Designing a minibinder against the mRNA interferase MazF

The target was MazF from Bacillota: MKENWVYRRGDLYLANLGVPVGSKQGGVRPVVVLQNDVGNYYAPTITIAPLTSKIEKKRKQPTHFFLRKAKGLAKPSMVLAEQLDTCDKICVIRYLGRVSKGQMRGIDEAVRIQLGYYIPEQAEKKRQGKYRKDGEEGDG

The starting binder had 64 residues: MSDRETFSAAVEKAVEMAKLFKAGDREAYEEVQEEFLKLRDRLSDDDGETIDAIINEIHIAFNQ

Folding the sequences together gives this model.
Amino acid sequence: MKENWVYRRGDLYLANLGVPVGSKQGGVRPVVVLQNDVGNYYAPTITIAPLTSKIEKKRKQPTHFFLRKAKGLAKPSMVLAEQLDTCDKICVIRYLGRVSKGQMRGIDEAVRIQLGYYIPEQAEKKRQGKYRKDGEEGDG
Amino acid sequence: MSDRETFSAAVEKAVEMAKLFKAGDREAYEEVQEEFLKLRDRLSDDDGETIDAIINEIHIAFNQ
């Protein structure tokens, strides 16, 4: 019974996200756990962001975080923080691994941006140059 | 170890991982996973893709 498995923030899982609706990611794919660890322990659900290996087709966005490699990932992947979702633990197929602390900081920043925690003063100034037209995500 | 033996050992580890995931034994799962990844890394690209599909199906079968 998967209820005995302890989920942790920063874990990577293969999960079945179901039938895609519109631009929403679906199907069986890697996800990263964003939920706090108290919720991870007690709740029947986890808050996640999906990963996609179709990184060449994704435009560079501040809500995307590139995972060049992580234990258990077969391919370089992009975390899509704008597609935050709630996944029931029964939809989790397999534990893949964990992101590093540095990678989690980058994912957290993408999530912060998605949820509107961006500093209003910085957003108002519109600091050009952070989004480069000639680079996908800064050659990274 | 031969390619067939490596493949068979990887399948055995995948079954063990699925049982440990169902049981909730994360520490043991991670230890077996290290062994699995070493075996998988020795496989050809084609066999590695096959093993990836097999481990997913095994986990689905054990966890319904």
């Amino acid at each position: 019974m998967k209820e005995n498995w302890v989920y942790r923030r920063g874990d990577l899982y293969l999960a079945n996200l179901g039938v895609p609706v519109g631009s929403k990611q679906g199907g069986v794919r890697p996800v990263v756990v964003l939920q706090n660890d108290v919720g991870n322990y007690y709740a029947p659900t986890i808050t996640i962001a999906p990963l996609t290996s179709k990184i060449e087709k994704k435009r560079k966005q501040p809500t995307h975080f590139f995972l060049r490699k992580a234990k258990g990932l077969a391919k370089p992947s992009m975390v899509l923080a704008e597609q935050l979702d709630t996944c029931d633990k029964i939809c989790v197929i397999r534990y893949l691994g964990r992101v590093s602390k540095g990678q989690m900081r980058g994912i957290d920043e993408a999530v912060r941006i998605q949820l509107g925690y961006y500093i209003p003063e910085q957003a108002e100034k519109k600091r050009q140059g952070k989004y480069r037209k000639d680079g996908e995500e800064g050659d990274g | 170890m031969s390619d067939r033996e490596t493949f068979s050992a990887a399948v055995e580890k995948a079954v063990e991982m699925a049982k440990l995931f169902k049981a909730g034994d994360r520490e043991a799962y991670e230890e077996v996973q290290e062994e699995f990844l070493k075996l998988r890394d020795r496989l050809s690209d084609d066999d590695g893709e096959t093993i990836d599909a097999i481990i997913n199906e095994i986990h689905i079968a054990f966890n319904q």

The site combined target strand residues, notably Ile93 through Leu96, with loops carrying Trp5 and Lys71. The binder's first two helices gathered Phe21, Arg26 and Tyr29 around target Trp5, while its third lay against target Leu14, Ile93 and Arg94.

All structures and binding effects described here were predicted, not measured. Every substitution was made in the binder, starting from the best version so far, the working design.

1. The first mutant had phenylalanine in place of His59, which lay in helix 3 against target Ile93 and Arg94. Here the substitution raised predicted binding, and the mutant became the working design. Phe59 kept the same partners, so its less polar ring probably made a better match for the isoleucine and the arginine's hydrocarbon stem.

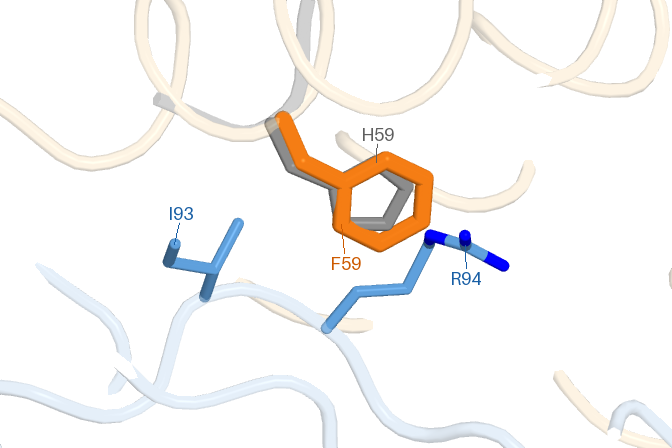
Phenylalanine in place of His59 beside target Ile93 and Arg94, with the old side chain gray, the new one orange and target residues blue. The close-ups each come from a single predicted structure, whose polar contacts are dashed; a bond that most other predictions lack is treated as absent in the text.

2. Next came leucine in place of Phe21 and phenylalanine in place of Asp25. Phe21 had rested on target Lys2, Trp5, Arg94 and Tyr95, while Asp25, in a loop, grazed Trp5. Relative to the working design, the pair seemed to strongly disfavor complex formation in the model. The binder could not be placed reliably; losing the Phe21 ring was one possible cause.

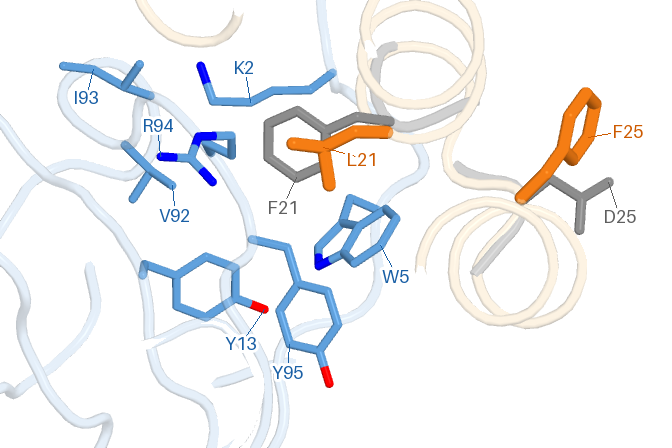
Leucine in place of Phe21 and phenylalanine in place of Asp25, overlaid on the working design's pose near target Trp5 and Tyr95.

3. This mutant combined isoleucine in place of Phe21 with asparagine in place of Arg26. The arginine had formed a salt bridge to target Asp11 and hydrogen bonds to target Tyr95 and the Val6 backbone. With these substitutions, predicted affinity fell steeply. No dependable pose emerged, but asparagine, short and neutral, was unlikely to sustain that network.

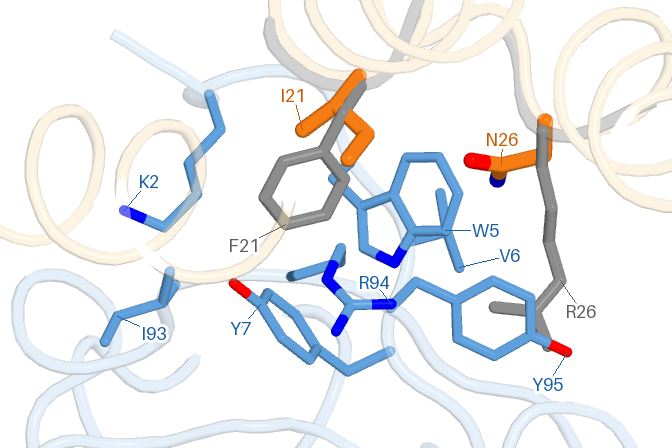
Isoleucine in place of Phe21 and asparagine in place of Arg26, overlaid on the working design's pose near target Trp5, Val6 and Tyr95.

4. Proline went in place of Leu20, which brushed target Trp5, and phenylalanine in place of Ile60, which leaned on target Ile93. The mutant was predicted to lose much of its affinity. Pro20 still brushed Trp5, but Phe60 hardly reached Ile93. Although contacts appeared elsewhere, looser packing or strain from a proline in helix 1 may have outweighed them.

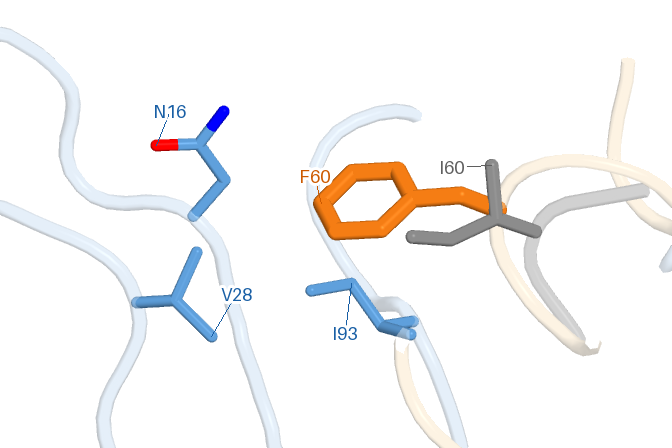
Phenylalanine in place of Ile60, with target Asn16, Val28 and Ile93.

5. Glutamate was tried in place of Phe21, the helix 1 ring beside target Lys2 and Trp5. Here the substitution lowered computed binding. Glu21 kept both neighbors, forming a salt bridge to Lys2 and a hydrogen bond to the target's Tyr95 backbone, but no longer packed against Arg94 or Tyr95. The polar bonds apparently did not repay the cost of putting a charge where a ring had been.

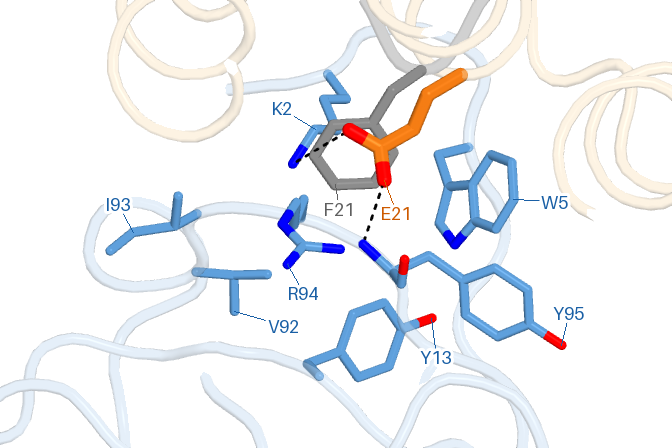
Glutamate in place of Phe21, with target Lys2, Trp5, Arg94 and Tyr95.

6. Helix 2 received methionine in place of Tyr29 and tryptophan in place of Leu37. Tyr29 had contacted target Trp5 and Tyr95, hydrogen bonding to the latter's backbone, and Leu37 had touched target Lys71. Against the working design, the pair was predicted to greatly disfavor complex formation. Met29 kept the packing without the bond, and Trp37 shifted to target Gly72. Either the missing hydroxyl or the added bulk could have been responsible.

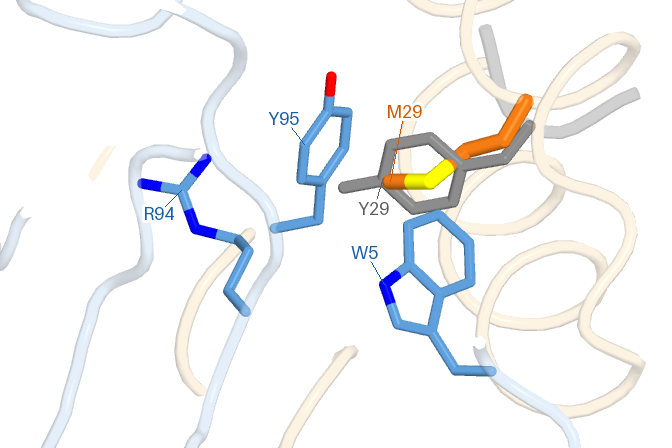
Methionine in place of Tyr29, with target Trp5, Arg94 and Tyr95.

7. Phenylalanine went in place of Glu30, a helix 2 residue hydrogen bonded to target Tyr95. Where this substitution was made, modelled affinity dropped sharply. Phe30 lay against Tyr95, while binder Arg26 lost its own bond to that tyrosine and its contact with target Arg8. The ring may have disturbed the neighboring arginine.

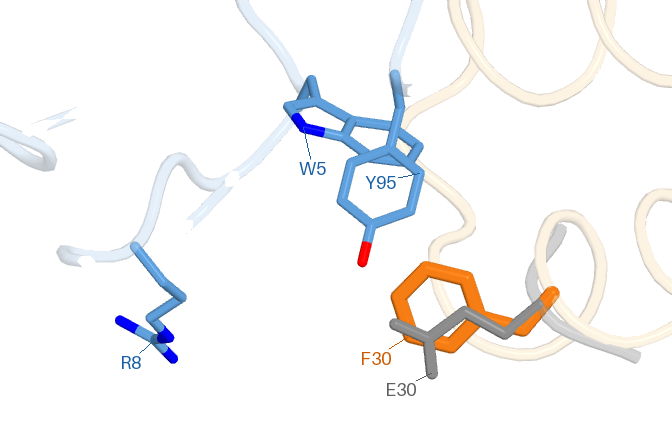
Phenylalanine in place of Glu30, with target Trp5, Arg8 and Tyr95.

8. One turn along came tryptophan in place of Gln33, which hydrogen bonded to the backbone of target Leu96. This mutant was expected to lose a great deal of affinity. Trp33 kept the bond and added contacts with target Lys71, Leu96 and Gly97, but binder Phe21 and Glu30 lost interactions with target Tyr95. The large indole perhaps kept the helix from seating well.

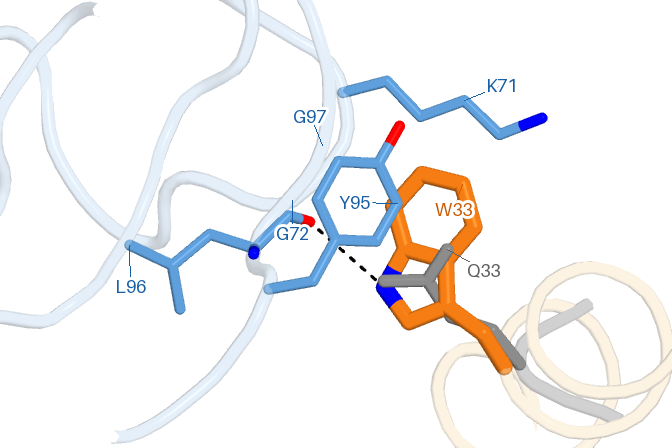
Tryptophan in place of Gln33, with target Lys71, Leu96 and Gly97.

9. Histidine was put in place of Phe21, which spanned target Lys2, Trp5, Arg94 and Tyr95. Here the substitution reduced predicted binding. His21 held only the first two, although binder Asn63 gained a hydrogen bond to the backbone of target Ile93. As with glutamate, a more polar side chain seemed a poorer fit.

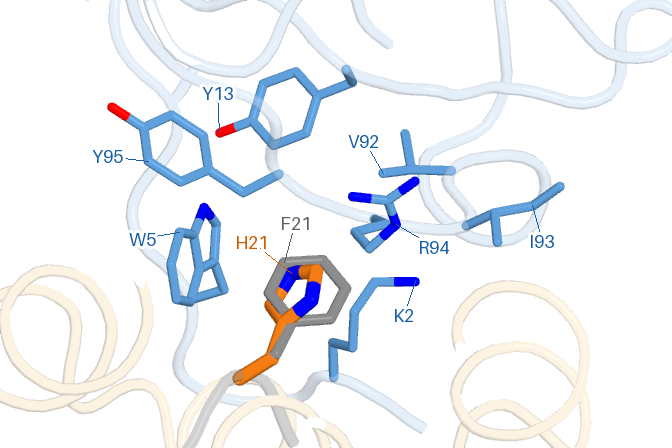
Histidine in place of Phe21, with target Lys2, Trp5, Arg94 and Tyr95.

10. Valine in place of Phe21 was paired with tyrosine in place of Arg26, changing two residues that touched target Trp5 and Tyr95. Relative to the working design, the pair seemed to heavily disfavor the modelled complex, and no trustworthy pose was found. Valine probably left a gap, and tyrosine could not supply the salt bridge to target Asp11, but their effects were not separated.

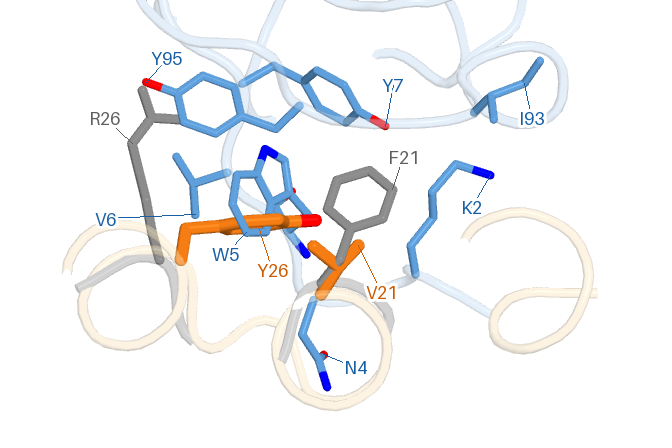
Valine in place of Phe21 and tyrosine in place of Arg26, overlaid on the working design's pose near target Trp5, Val6 and Tyr95.

11. Aspartate went in place of Glu34, the helix 2 salt bridge partner of target Lys71, and asparagine in place of the terminal Gln64, which had no consistent contact. With these substitutions, predicted affinity was roughly preserved, and the working design stayed unchanged. Asp34 kept the bridge and Asn64 only skimmed target Met1, suggesting that either acid could serve at position 34.

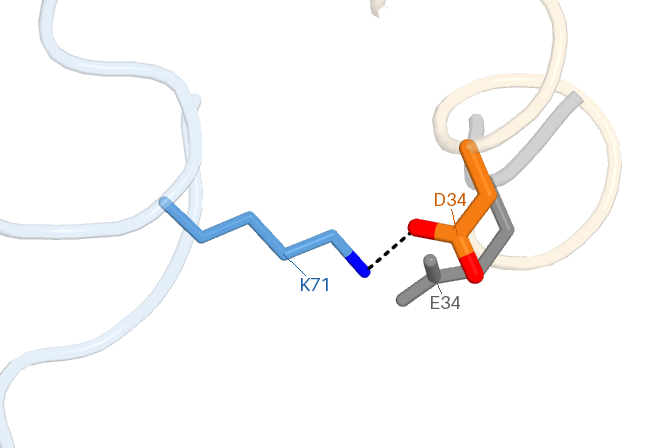
Aspartate in place of Glu34, with target Lys71.

12. Helix 3 took tyrosine in place of Phe59, which covered target Ile93 and Arg94, and phenylalanine in place of Asn63, which grazed target Met1 and Lys2. The mutant was predicted to suffer a large loss of affinity. Tyr59 kept both partners and Phe63 just reached target Glu3, so the contacts offered little explanation.

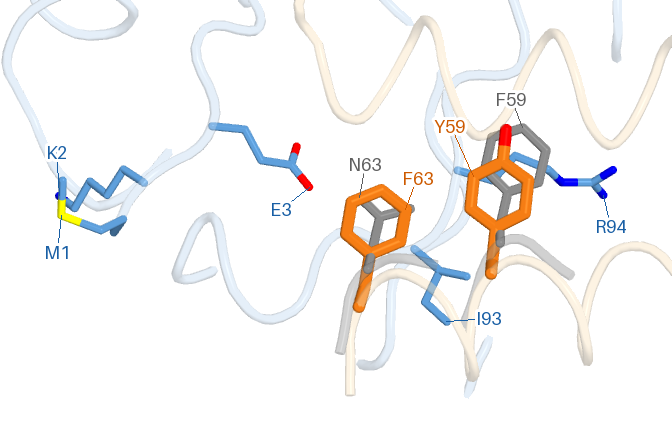
Tyrosine in place of Phe59 and phenylalanine in place of Asn63, with target Glu3, Ile93 and Arg94.

13. Tryptophan was tried in place of Ile55, which sat in helix 3 against target Arg94. Here the substitution greatly lowered computed binding. The binder's position became uncertain, plausibly because there was no room for so large a side chain.

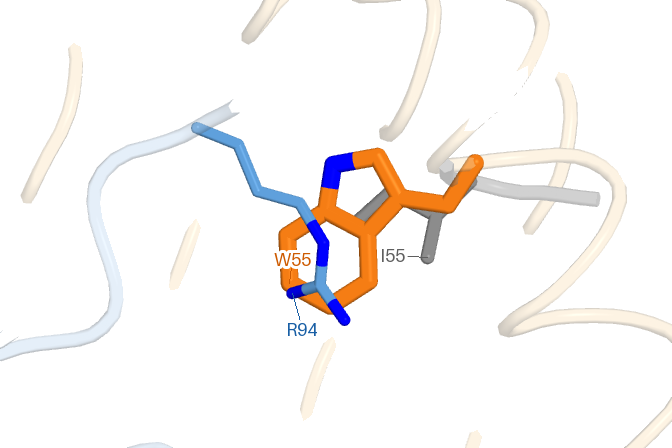
Tryptophan in place of Ile55, with target Arg94.

14. Tyrosine in place of Phe59, over target Ile93 and Arg94, was now tested alone. Compared with the working design, it was predicted to strongly disfavor complex formation. The partners were unchanged, yet one hydroxyl sufficed for the loss. Together with the histidine result, this suggested a spot where polar groups shed water without adequate compensation.

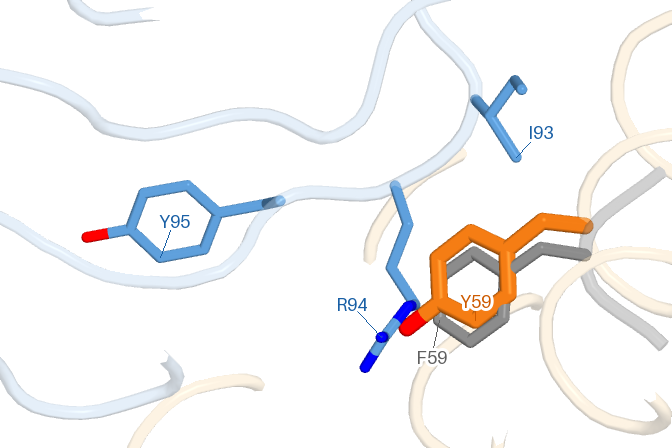
Tyrosine in place of Phe59, with target Ile93, Arg94 and Tyr95.

15. Asparagine went in place of Gln33 and threonine in place of Asn56. Gln33 had bonded to the target's Leu96 backbone; Asn56, in helix 3, had touched target Leu14 and hydrogen bonded to Arg94. With both substitutions, predicted affinity climbed, and this became the working design. Asn33 kept its bond, Thr56 kept only Leu14, and binder Leu37 gained target Gly72. Binder Phe21 and Glu30 lost their Tyr95 interactions, as in mutant 8, so those losses alone seemed tolerable. The compact side chains may have fitted more closely, though neither could be credited individually.

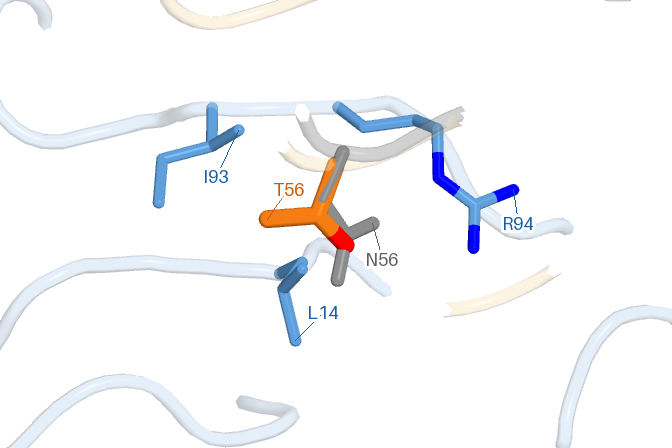
Threonine in place of Asn56, with target Leu14, Ile93 and Arg94.

16. Methionine in place of Asp52, a helix 3 residue lightly touching target Ala74, accompanied tyrosine in place of Phe59, beside target Ile93 and Arg94. This mutant was expected to lose much of its affinity. Tyr59 kept its neighbors and Met52 grazed Arg94, while contacts with target Met1, Leu14 and Gly72 disappeared. The tyrosine, already costly alone, probably contributed.

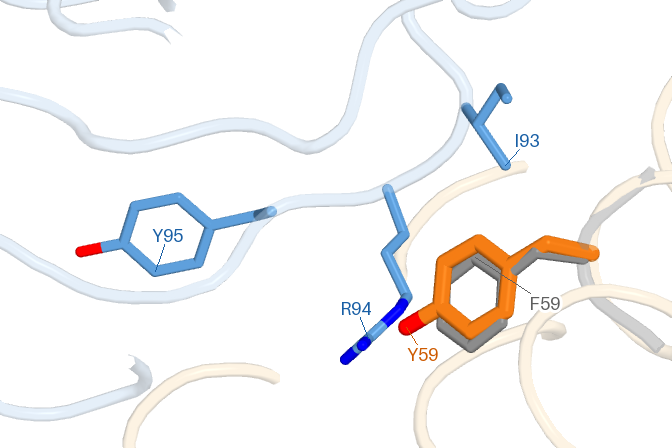
Tyrosine in place of Phe59, alongside target Ile93, Arg94 and Tyr95.

17. Valine went in place of Gly24, a loop residue that scarcely reached target Asn4 and Trp5, and aspartate in place of Glu34, the partner of target Lys71. Here the pair raised predicted binding and was kept. Val24 settled against Asn4 and Trp5, and Asp34 held the salt bridge. Binder Arg26 added packing with target Val6, and binder Glu30 regained its bond to Tyr95. Since aspartate had looked neutral in mutant 11, valine's added surface was the likelier cause, though it was never tested alone.

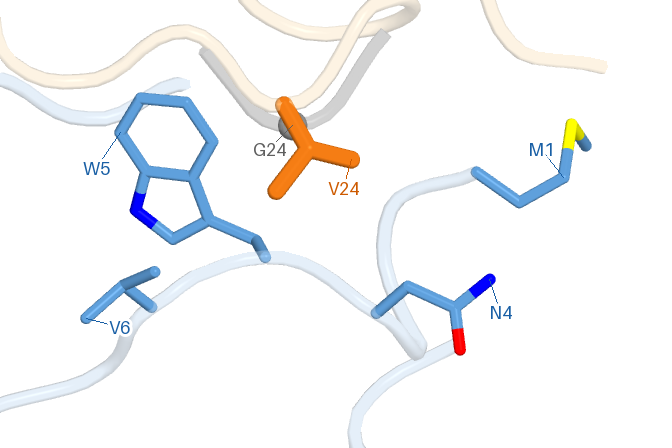
Valine in place of Gly24, with target Met1, Asn4, Trp5 and Val6.

Mutant 17 was the best design overall, carrying Val24, Asn33, Asp34, Thr56 and Phe59. It was predicted to bind far better than the starting binder, and its interface was modelled with confidence.

Its sequence was: MSDRETFSAAVEKAVEMAKLFKAVDREAYEEVNDEFLKLRDRLSDDDGETIDAIITEIFIAFNQ

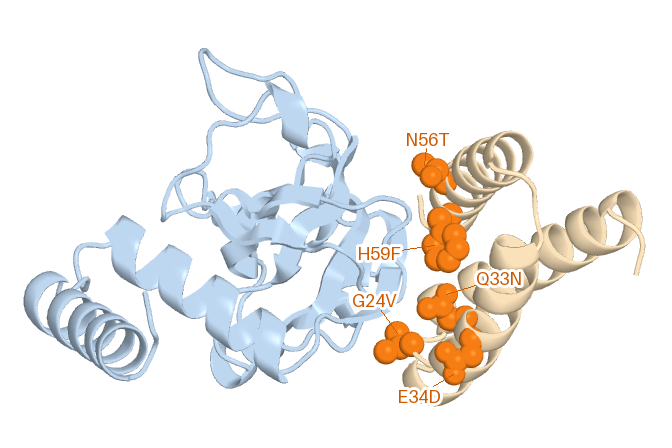
The whole final complex, with the target pale blue, the binder pale orange and side chains that differ from the start as orange spheres.

The predictions favored a binder that surrounded target Trp5 with the rings of Phe21 and Tyr29, a small hydrophobic residue at position 24, and Arg26, whose reach and charge also engaged target Val6, Asp11 and Tyr95. Further along helix 2, they favored glutamate at 30 facing target Tyr95, a compact amide at 33 for the target's Leu96 backbone, and either acid at 34 for target Lys71. In helix 3, the preferred set was Ile55, Thr56 and a nonpolar Phe59 against target Leu14, Ile93 and Arg94.

They argued most directly against polar replacements at binder positions 21 and 59, even tyrosine at 59, and against bulky aromatics at 30, 33 and 55. Replacing Arg26 or Tyr29, or putting proline in helix 1, also looked risky, though that evidence came only from paired substitutions. Overall, the predictions favored side chains of suitable size and polarity over those that merely added contacts.